Designing a nanobody against SecB

The target is the preprotein translocase subunit SecB from Bacillota: MEKIYERLIQMVDLNNLYLHSISSKRYYPDPFQGNVDVDIGMSQRLEYYKDDFFAALAIFYIHAREENNPENKVFDIEFSYILEYRLQKSNDIHLEKEGLEEAIKLFVQRNVPVNIWPYARELISQLTMRMGFPPLLIGTYKYIPQSSASSE

The starting nanobody, numbered sequentially along its chain: EVQLVESGGGLVQPGGSLRLSCAASGRTFLLNIMAWFRQAPGQEREFVAGIVWLLDKTLYADSVRGRFTNSRDNSKNTLYLQMNSLRAEDTAVYYCAAGEDIRIARYWRESDLDYWGQGTLVTVSS

A model of the two together, with the target as the first chain:
Amino acid sequence: MEKIYERLIQMVDLNNLYLHSISSKRYYPDPFQGNVDVDIGMSQRLEYYKDDFFAALAIFYIHAREENNPENKVFDIEFSYILEYRLQKSNDIHLEKEGLEEAIKLFVQRNVPVNIWPYARELISQLTMRMGFPPLLIGTYKYIPQSSASSE
Amino acid sequence: EVQLVESGGGLVQPGGSLRLSCAASGRTFLLNIMAWFRQAPGQEREFVAGIVWLLDKTLYADSVRGRFTNSRDNSKNTLYLQMNSLRAEDTAVYYCAAGEDIRIARYWRESDLDYWGQGTLVTVSS
């Protein structure tokens, strides 16, 4: 169950966040007049864990294609961030060594997207604007751990 | 490891309703998306409906929008597909699928999902 995870959340501090990699490409210089399909993907994984420190990698892909002509590329953006976390010592929190790595992986799955989302929104907006497009603003991220059964 | 088991398929007349269930077991806490796909005989598997957990967002293929409702019961790790106003072209094997990565698109492809159920048959005939 998630008691270890809930205790972990109370102990975790985001100590560092930095761009790991970035690439972007605008494919077409001629006037664009049609609708664009934008596919956004994000993945994250635990990259390192030892003692009171762990690091996660968050990877974003944004692919834009013409709506009815997916072979006609409009732009591609890819970037990744490293997020570094430390576990704050607490007199009141017991963390079992068994199951702690699983709880950290759950933190990476659920909390890392929340922590990185504003940075991704800003970078995507800047890159699309600098490519000469209207800025692409990805929506607000809300952490909803299990309460929403298909509402919205 | 995540395992998905579909149920609720059967025979129904045009205009009828049916509710599919997908029970998830194993390491379900790592899932960020869940979806329904379907495959008619001789056809490729196609996206029907999806849920993006962390964005509280549901997605529907155009052919089912307004007729099908995708929902999840968090306490039972179960995904539901309520199918109303069924038509003969809805006849297919319906598959539950799930993925660990967040995806935002107009529809999802098979490659976007990591885990698949074995399917449940839905037949709509008069």

All structures and outcomes here are computed predictions, not measurements.

1. Problem: If you try N32Q in the binder, what do you anticipate for binding? Solution: A predicted improvement. N32, in CDR1, only brushes the target's Q44 and Q109, whereas Q32 hydrogen-bonds to the backbone of Q109. The extra methylene probably brings the amide within reach. This mutant becomes the working design.

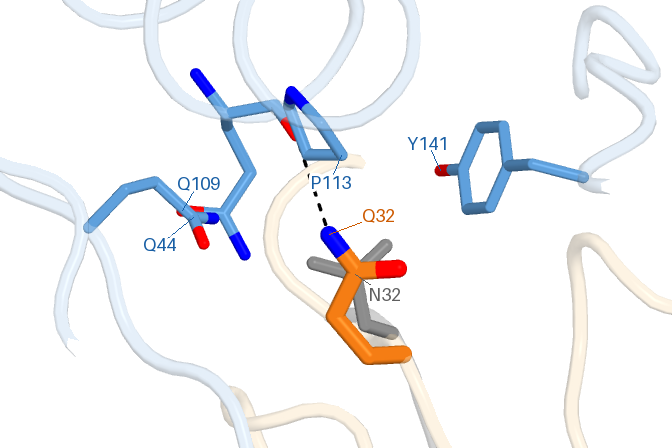
N32Q near the target's Q44, Q109 and P113, with the old side chain gray, the new one orange and target residues blue. The close-ups each come from a single predicted structure, whose polar contacts are dashed; the text counts only contacts that most of the models share.

2. Problem: Does Q32Y+W53Q+D101V compromise binding relative to the working design? Solution: Yes, severely, by prediction. Beforehand, Q32 bonds to the target's Q109, W53 in CDR2 rests against its Q146, and D101 in CDR3 against its S43. The mutant has no reliable docked structure, and the blame cannot be divided among the substitutions. It is dropped.

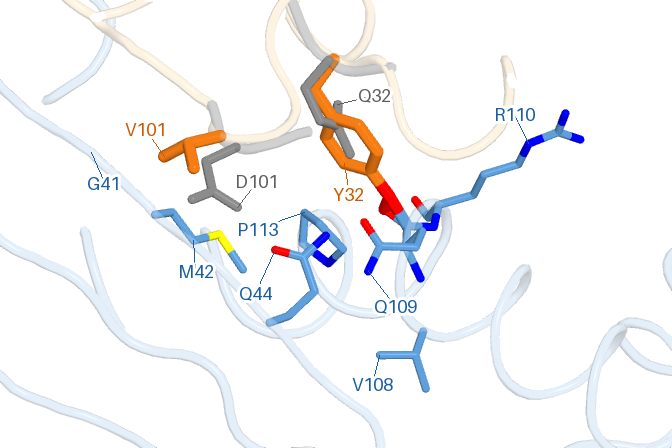
Q32Y and D101V beside the target's M42, Q44 and Q109.

3. Problem: Does L54I+L55Q sacrifice binding strength? Solution: No, predicted strength is about preserved. Both CDR2 leucines lie against the target's Y141, and L54 also meets Y143. I54 keeps only Y143, Q55 still touches Y141, and the binder's D56 leaves the target's I144. These contacts seem forgiving, but the working design stays as it is.

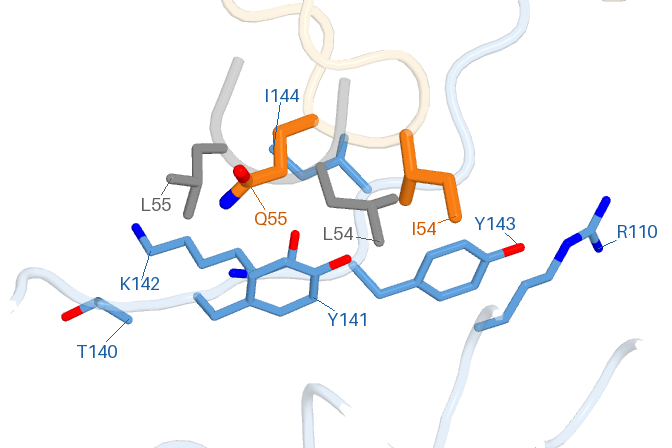
L54I and L55Q beside the target's Y141, Y143 and I144.

4. Problem: Could R27T+L55I+I102F weaken the interaction with the target? Solution: Yes, it is expected to weaken it greatly. R27, in CDR1, forms a salt bridge with the target's E102, and L55 meets its Y141. The binder's I102, in CDR3, pairs backbones with the target's M42 and nestles against M42 and Y141. The mutant finds no convincing placement and is discarded. Crowding by phenylalanine is one possible cause, and the lost charge is another.

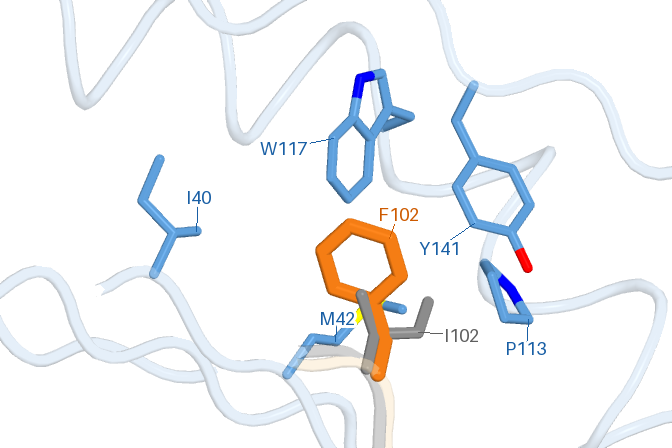
I102F among the target's M42, P113, W117 and Y141.

5. Problem: Is this binder improved by L31Y+Q32Y+R103Y? Solution: It appears not; predicted binding is far worse. L31 has no lasting contact, and R103, in CDR3, only grazes the target's I40 and G41, leaving Q32's bond to Q109 as the one clear interaction at stake. With three added rings the complex cannot be modelled with confidence, so the mutant is set aside.

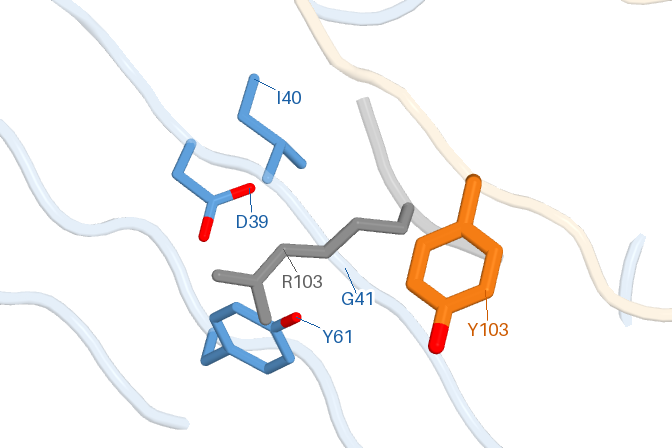
R103Y near the target's D39, I40, G41 and Y61.

6. Problem: Does binding survive Q32L+L54F+L113F intact? Solution: No, it is predicted to weaken sharply. Leucine cannot reproduce Q32's side-chain bond to the target's Q109. L54 starts out against the target's Y141 and Y143, while the binder's L113, in CDR3, makes no regular contact. No dependable structure emerges to single out a cause, and nothing is kept.

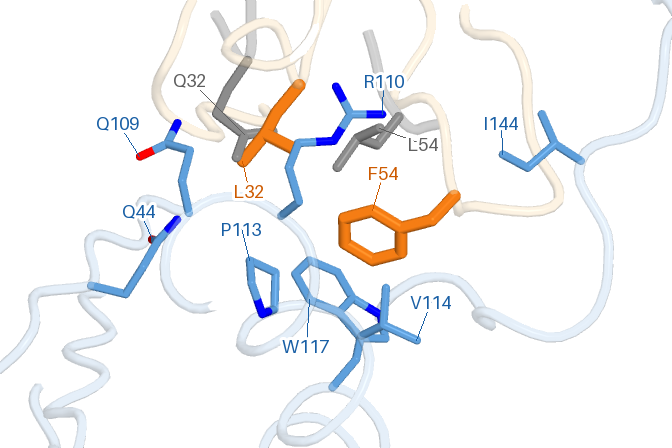
L54F and Q32L near the target's Q109, P113, V114 and W117.

7. Problem: What would you expect D56N to do to binding? Solution: Essentially nothing, by prediction. D56, in CDR2, leans on the target's I144, and the neutral N56 has no persistent partner. Neither that contact nor the negative charge seems to matter much. The working design retains D56.

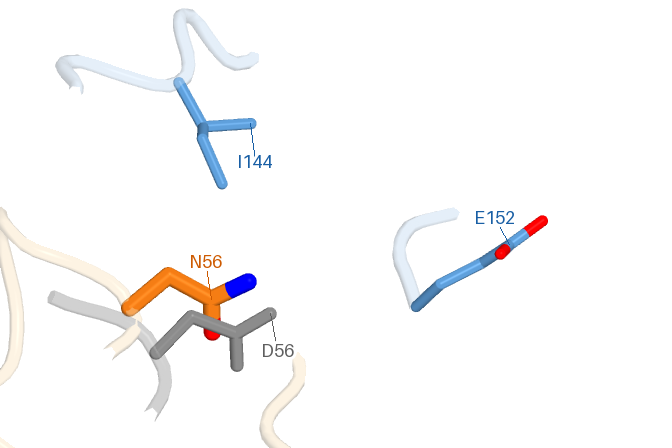
D56N near the target's I144 and E152.

8. Problem: Does L54F+D101N compromise binding? Solution: No, it is a predicted improvement. The binder shifts, and position 54 trades the target's Y141 and Y143 for P113, V114 and W117, a nonpolar helical patch that plausibly suits an aromatic ring. N101 only skims the target's M42 and S43, where D101 sat against S43. The binder's R103 gains contact with the target's D39, and D56 loses I144. Neither substitution is tested alone, though L54F now looks an unlikely sole cause for mutant 6. Both enter the working design.

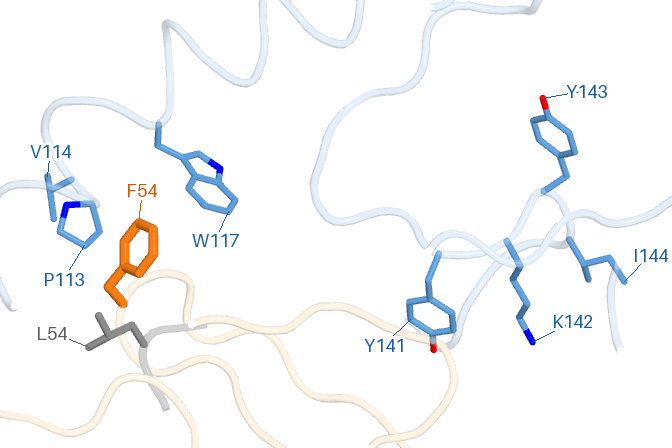
L54F with the target's P113, V114, W117, Y141 and Y143.

9. Problem: Does R106V sacrifice binding strength? Solution: No, modelled strength is roughly preserved. R106, in CDR3, forms salt bridges with the target's D37 and E67, hydrogen-bonds to N68 and touches Y141. Valine gives up the polar bonds but contacts D37, Y141 and K142, and the binder's I104 also reaches Y141. The new packing may compensate, or the salt bridges may be worth little in water. R106 stays.

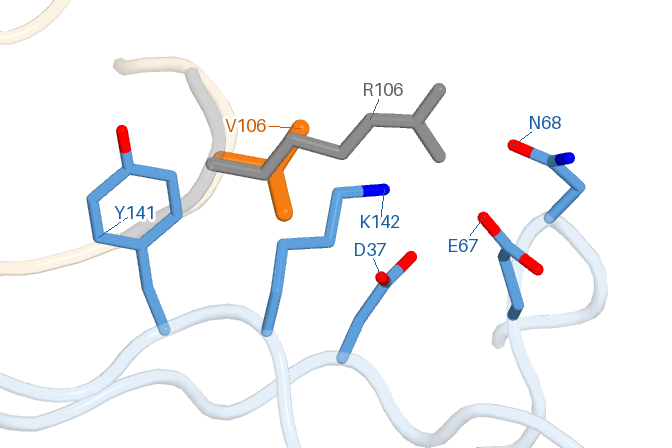
R106V beside the target's D37, E67, N68, Y141 and K142.

10. Problem: Could L55I+I102T weaken the interaction? Solution: Yes, a large loss is predicted. The binder docks differently, with position 55 moving from the target's W117 to Y141 and K142. I102 pairs backbones with the target's M42 and fits against M42, P113 and W117; T102 instead hydrogen-bonds to Q44 and Q109. A small polar side chain may anchor poorly on that nonpolar surface, although L55I could also be responsible. The mutant is dropped.

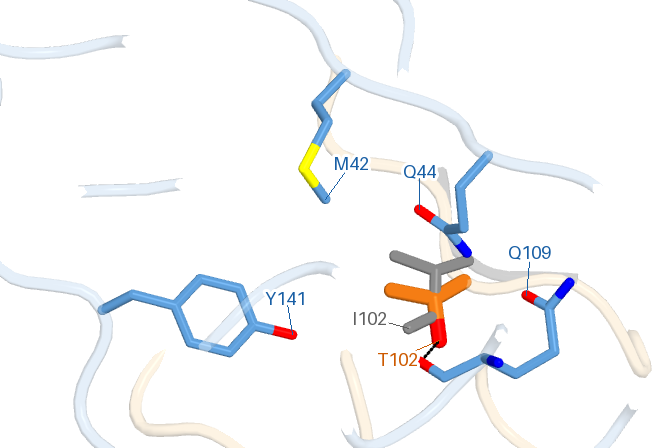
I102T near the target's M42, Q44, Q109 and Y141, with the old binder laid onto the new pose.

11. Problem: Is this binder improved by L30G+F54N+K57Y? Solution: It appears not; predicted binding worsens. G30, in CDR1, keeps the backbone bond to the target's Q109, while Y57, in CDR2, loses a faint contact with its G139. As the binder shifts, position 54 leaves the target's P113, V114 and W117 and hydrogen-bonds to Y141, K142 and I144. The binder's I104 gains the target's I40, but R103 loses D39. The new bonds may not repay the lost aromatic packing. The working design is unchanged.

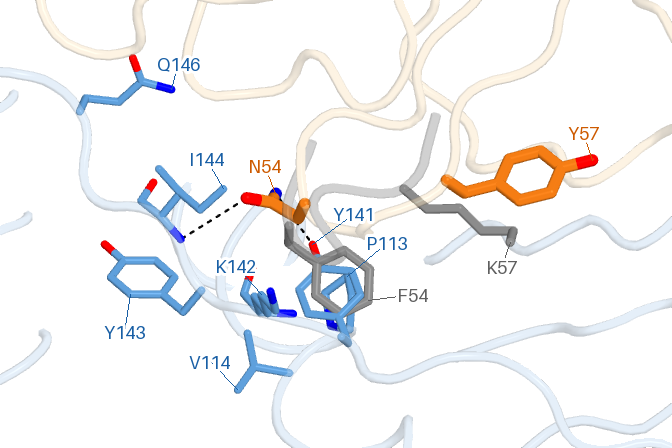
F54N and K57Y near the target's P113, V114, Y141, K142 and I144.

12. Problem: Does binding survive F29V intact? Solution: Yes, it is predicted to stay about the same. At this CDR1 position, valine touches the target's helical L106 and R110 just as phenylalanine does, suggesting that the ring is dispensable. With no gain, the substitution is not adopted.

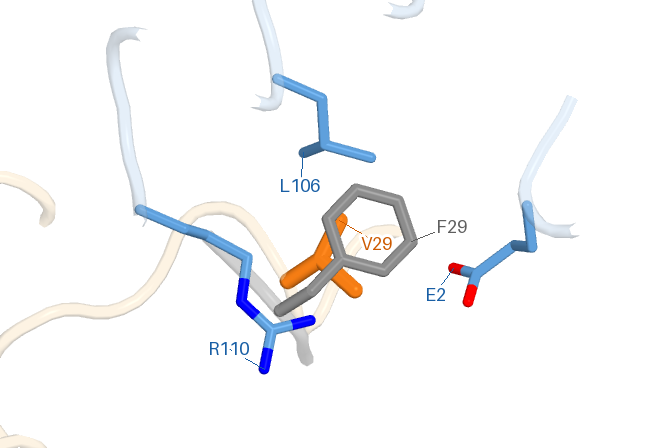
F29V against the target's L106 and R110.

13. Problem: If you try F29A+I102L+I104K, what happens to binding? Solution: A steep predicted decline. F29 meets the target's L106 and R110, and I102 its M42, P113 and W117. I104, in CDR3, pairs backbones with the target's I40 and lies against W117 and G139. The mutant has no trustworthy binding position and is discarded. Both isoleucines are branched near the backbone, which favors strand pairing, so replacing them and putting a charge by W117 may be costly.

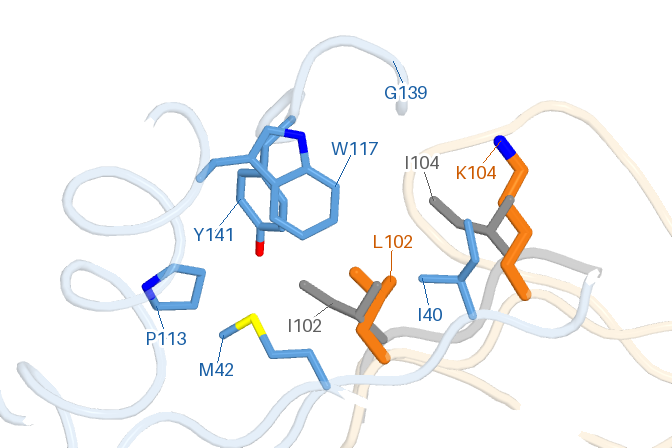
I102L and I104K among the target's I40, M42, W117 and G139.

14. Problem: Does L30F+Q32Y compromise binding? Solution: Yes, heavily, in the prediction. Both original residues hydrogen-bond to the target's Q109, L30 through its backbone and Q32 through its side chain. With two rings here, no credible complex forms, and the mutant is not kept. Every mutant carrying Y32 fares this way, which suggests a poor fit, though Y32 never appears alone.

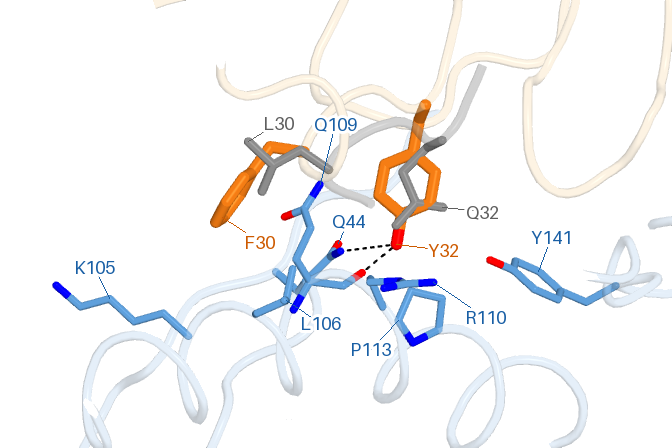
Q32Y and L30F near the target's L106, Q109 and R110.

15. Problem: Does F29G+A105V+R106G sacrifice binding strength? Solution: Yes, much of the predicted strength is lost. F29's contacts with the target's L106 and R110, and R106's salt bridges, depend on side chains that glycine lacks. A105, in CDR3, sits against the target's D39. The mutant's placement is uncertain, and it is dropped. Since positions 29 and 106 each tolerate valine, looser loops or crowding at 105 may be to blame.

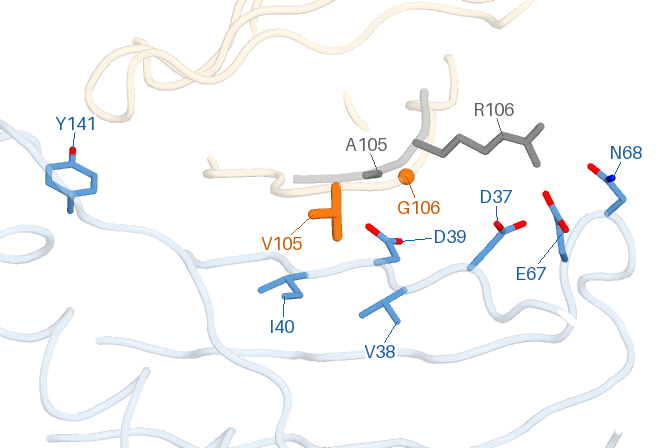
R106G and A105V beside the target's D37, D39, E67 and Y141.

16. Problem: Could F29D+K57L+R103K weaken the interaction? Solution: Unlikely; it is predicted to strengthen it. D29 still meets the target's L106 and R110, K103 preserves R103's salt bridge to its D39, and L57 loses the slight touch on its G139. Aspartate may complement the positive R110, but the contacts change too little to explain the gain. All three join the working design.

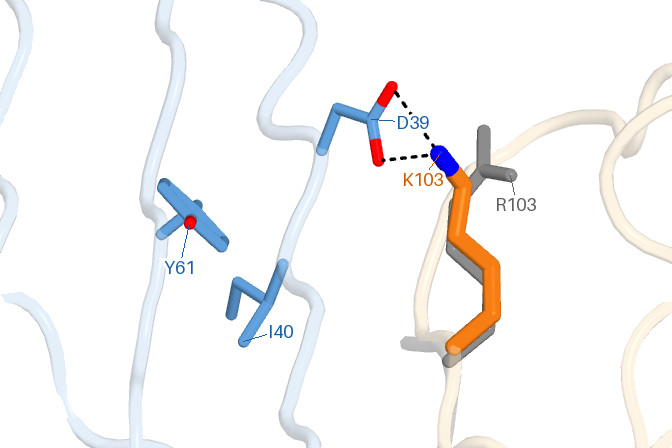
R103K beside the target's D39, I40 and Y61.

17. Problem: Is this binder improved by Q32N+W53F+E100L? Solution: It appears so, by prediction. The restored N32 now bonds to the backbone of the target's Q109, as Q32 does, so the shorter amide seems sufficient in this setting. L100, in CDR3, keeps E100's backbone bond to Q109, and neither residue at 53 holds a contact. The binder's I104 gains packing on the target's I40, while its framework D62 nears the like-charged E67. The source of the gain is unclear, and all three are carried forward.

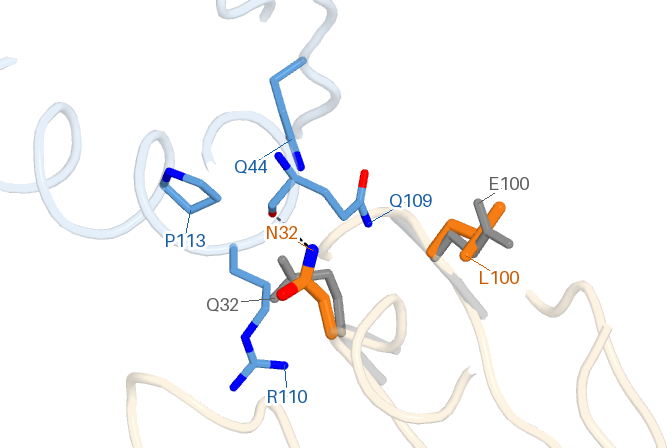
Q32N and E100L near the target's Q44, Q109 and P113.

18. Problem: Does binding survive L100Y+I102L+K103I intact? Solution: No, it is expected to weaken drastically. These neighbors hold much of CDR3's grip: L100 bonds to the target's Q109, I102 pairs with its M42, and K103 engages its D39 and Y61. Isoleucine can make neither of lysine's polar bonds, though any of the three could be at fault. The mutant yields no reliable complex and is discarded.

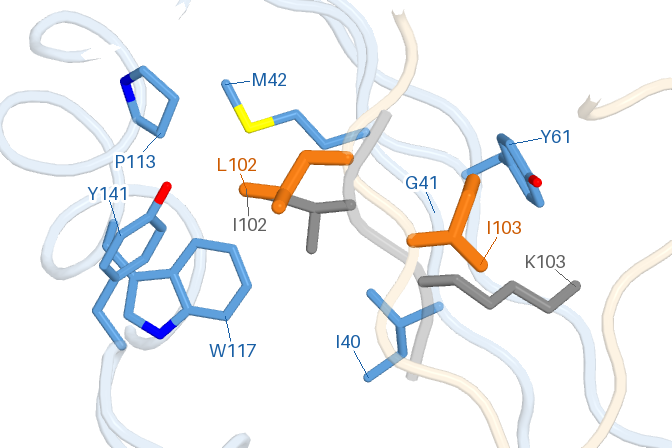
I102L and K103I among the target's M42, Y61, P113 and W117.

Mutant 17 is the best design overall, with a confidently modelled interface and far better predicted binding than the start. It differs from the start by F29D+W53F+L54F+K57L+E100L+D101N+R103K: EVQLVESGGGLVQPGGSLRLSCAASGRTDLLNIMAWFRQAPGQEREFVAGIVFFLDLTLYADSVRGRFTNSRDNSKNTLYLQMNSLRAEDTAVYYCAAGLNIKIARYWRESDLDYWGQGTLVTVSS

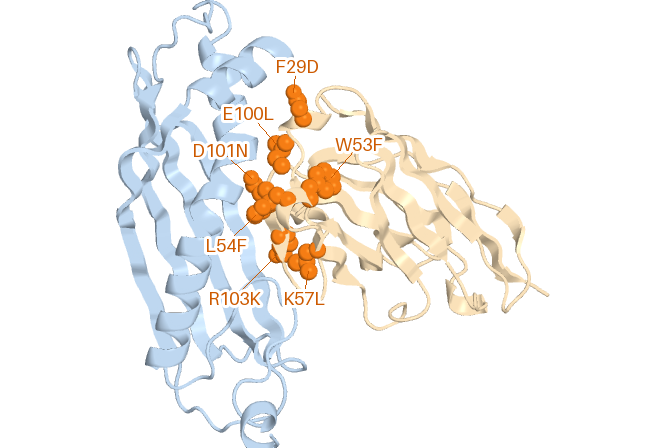
The whole final complex, with the target pale blue, the binder pale orange and side chains that differ from the start as orange spheres.

The predictions favor a CDR3 that pairs with the target's strand, the binder's I102 opposite M42 and I104 opposite I40. They also favor nonpolar cover for the target's P113, V114 and W117, supplied by those isoleucines with F54 and L55. The target's Q109 takes backbone bonds from binder positions 30 and 100, and one from an amide side chain at 32. A positive residue at binder position 103 suits the target's D39, which the binder's R109 also reaches. Position 106 accepts arginine or valine, and 29 accepts phenylalanine, valine or aspartate.

The predictions argue against tyrosine or leucine at binder position 32, replacing either isoleucine, a small polar residue at 54, and losing the charge at 103. Each of these warnings rests on mutants with several substitutions, so none is established on its own.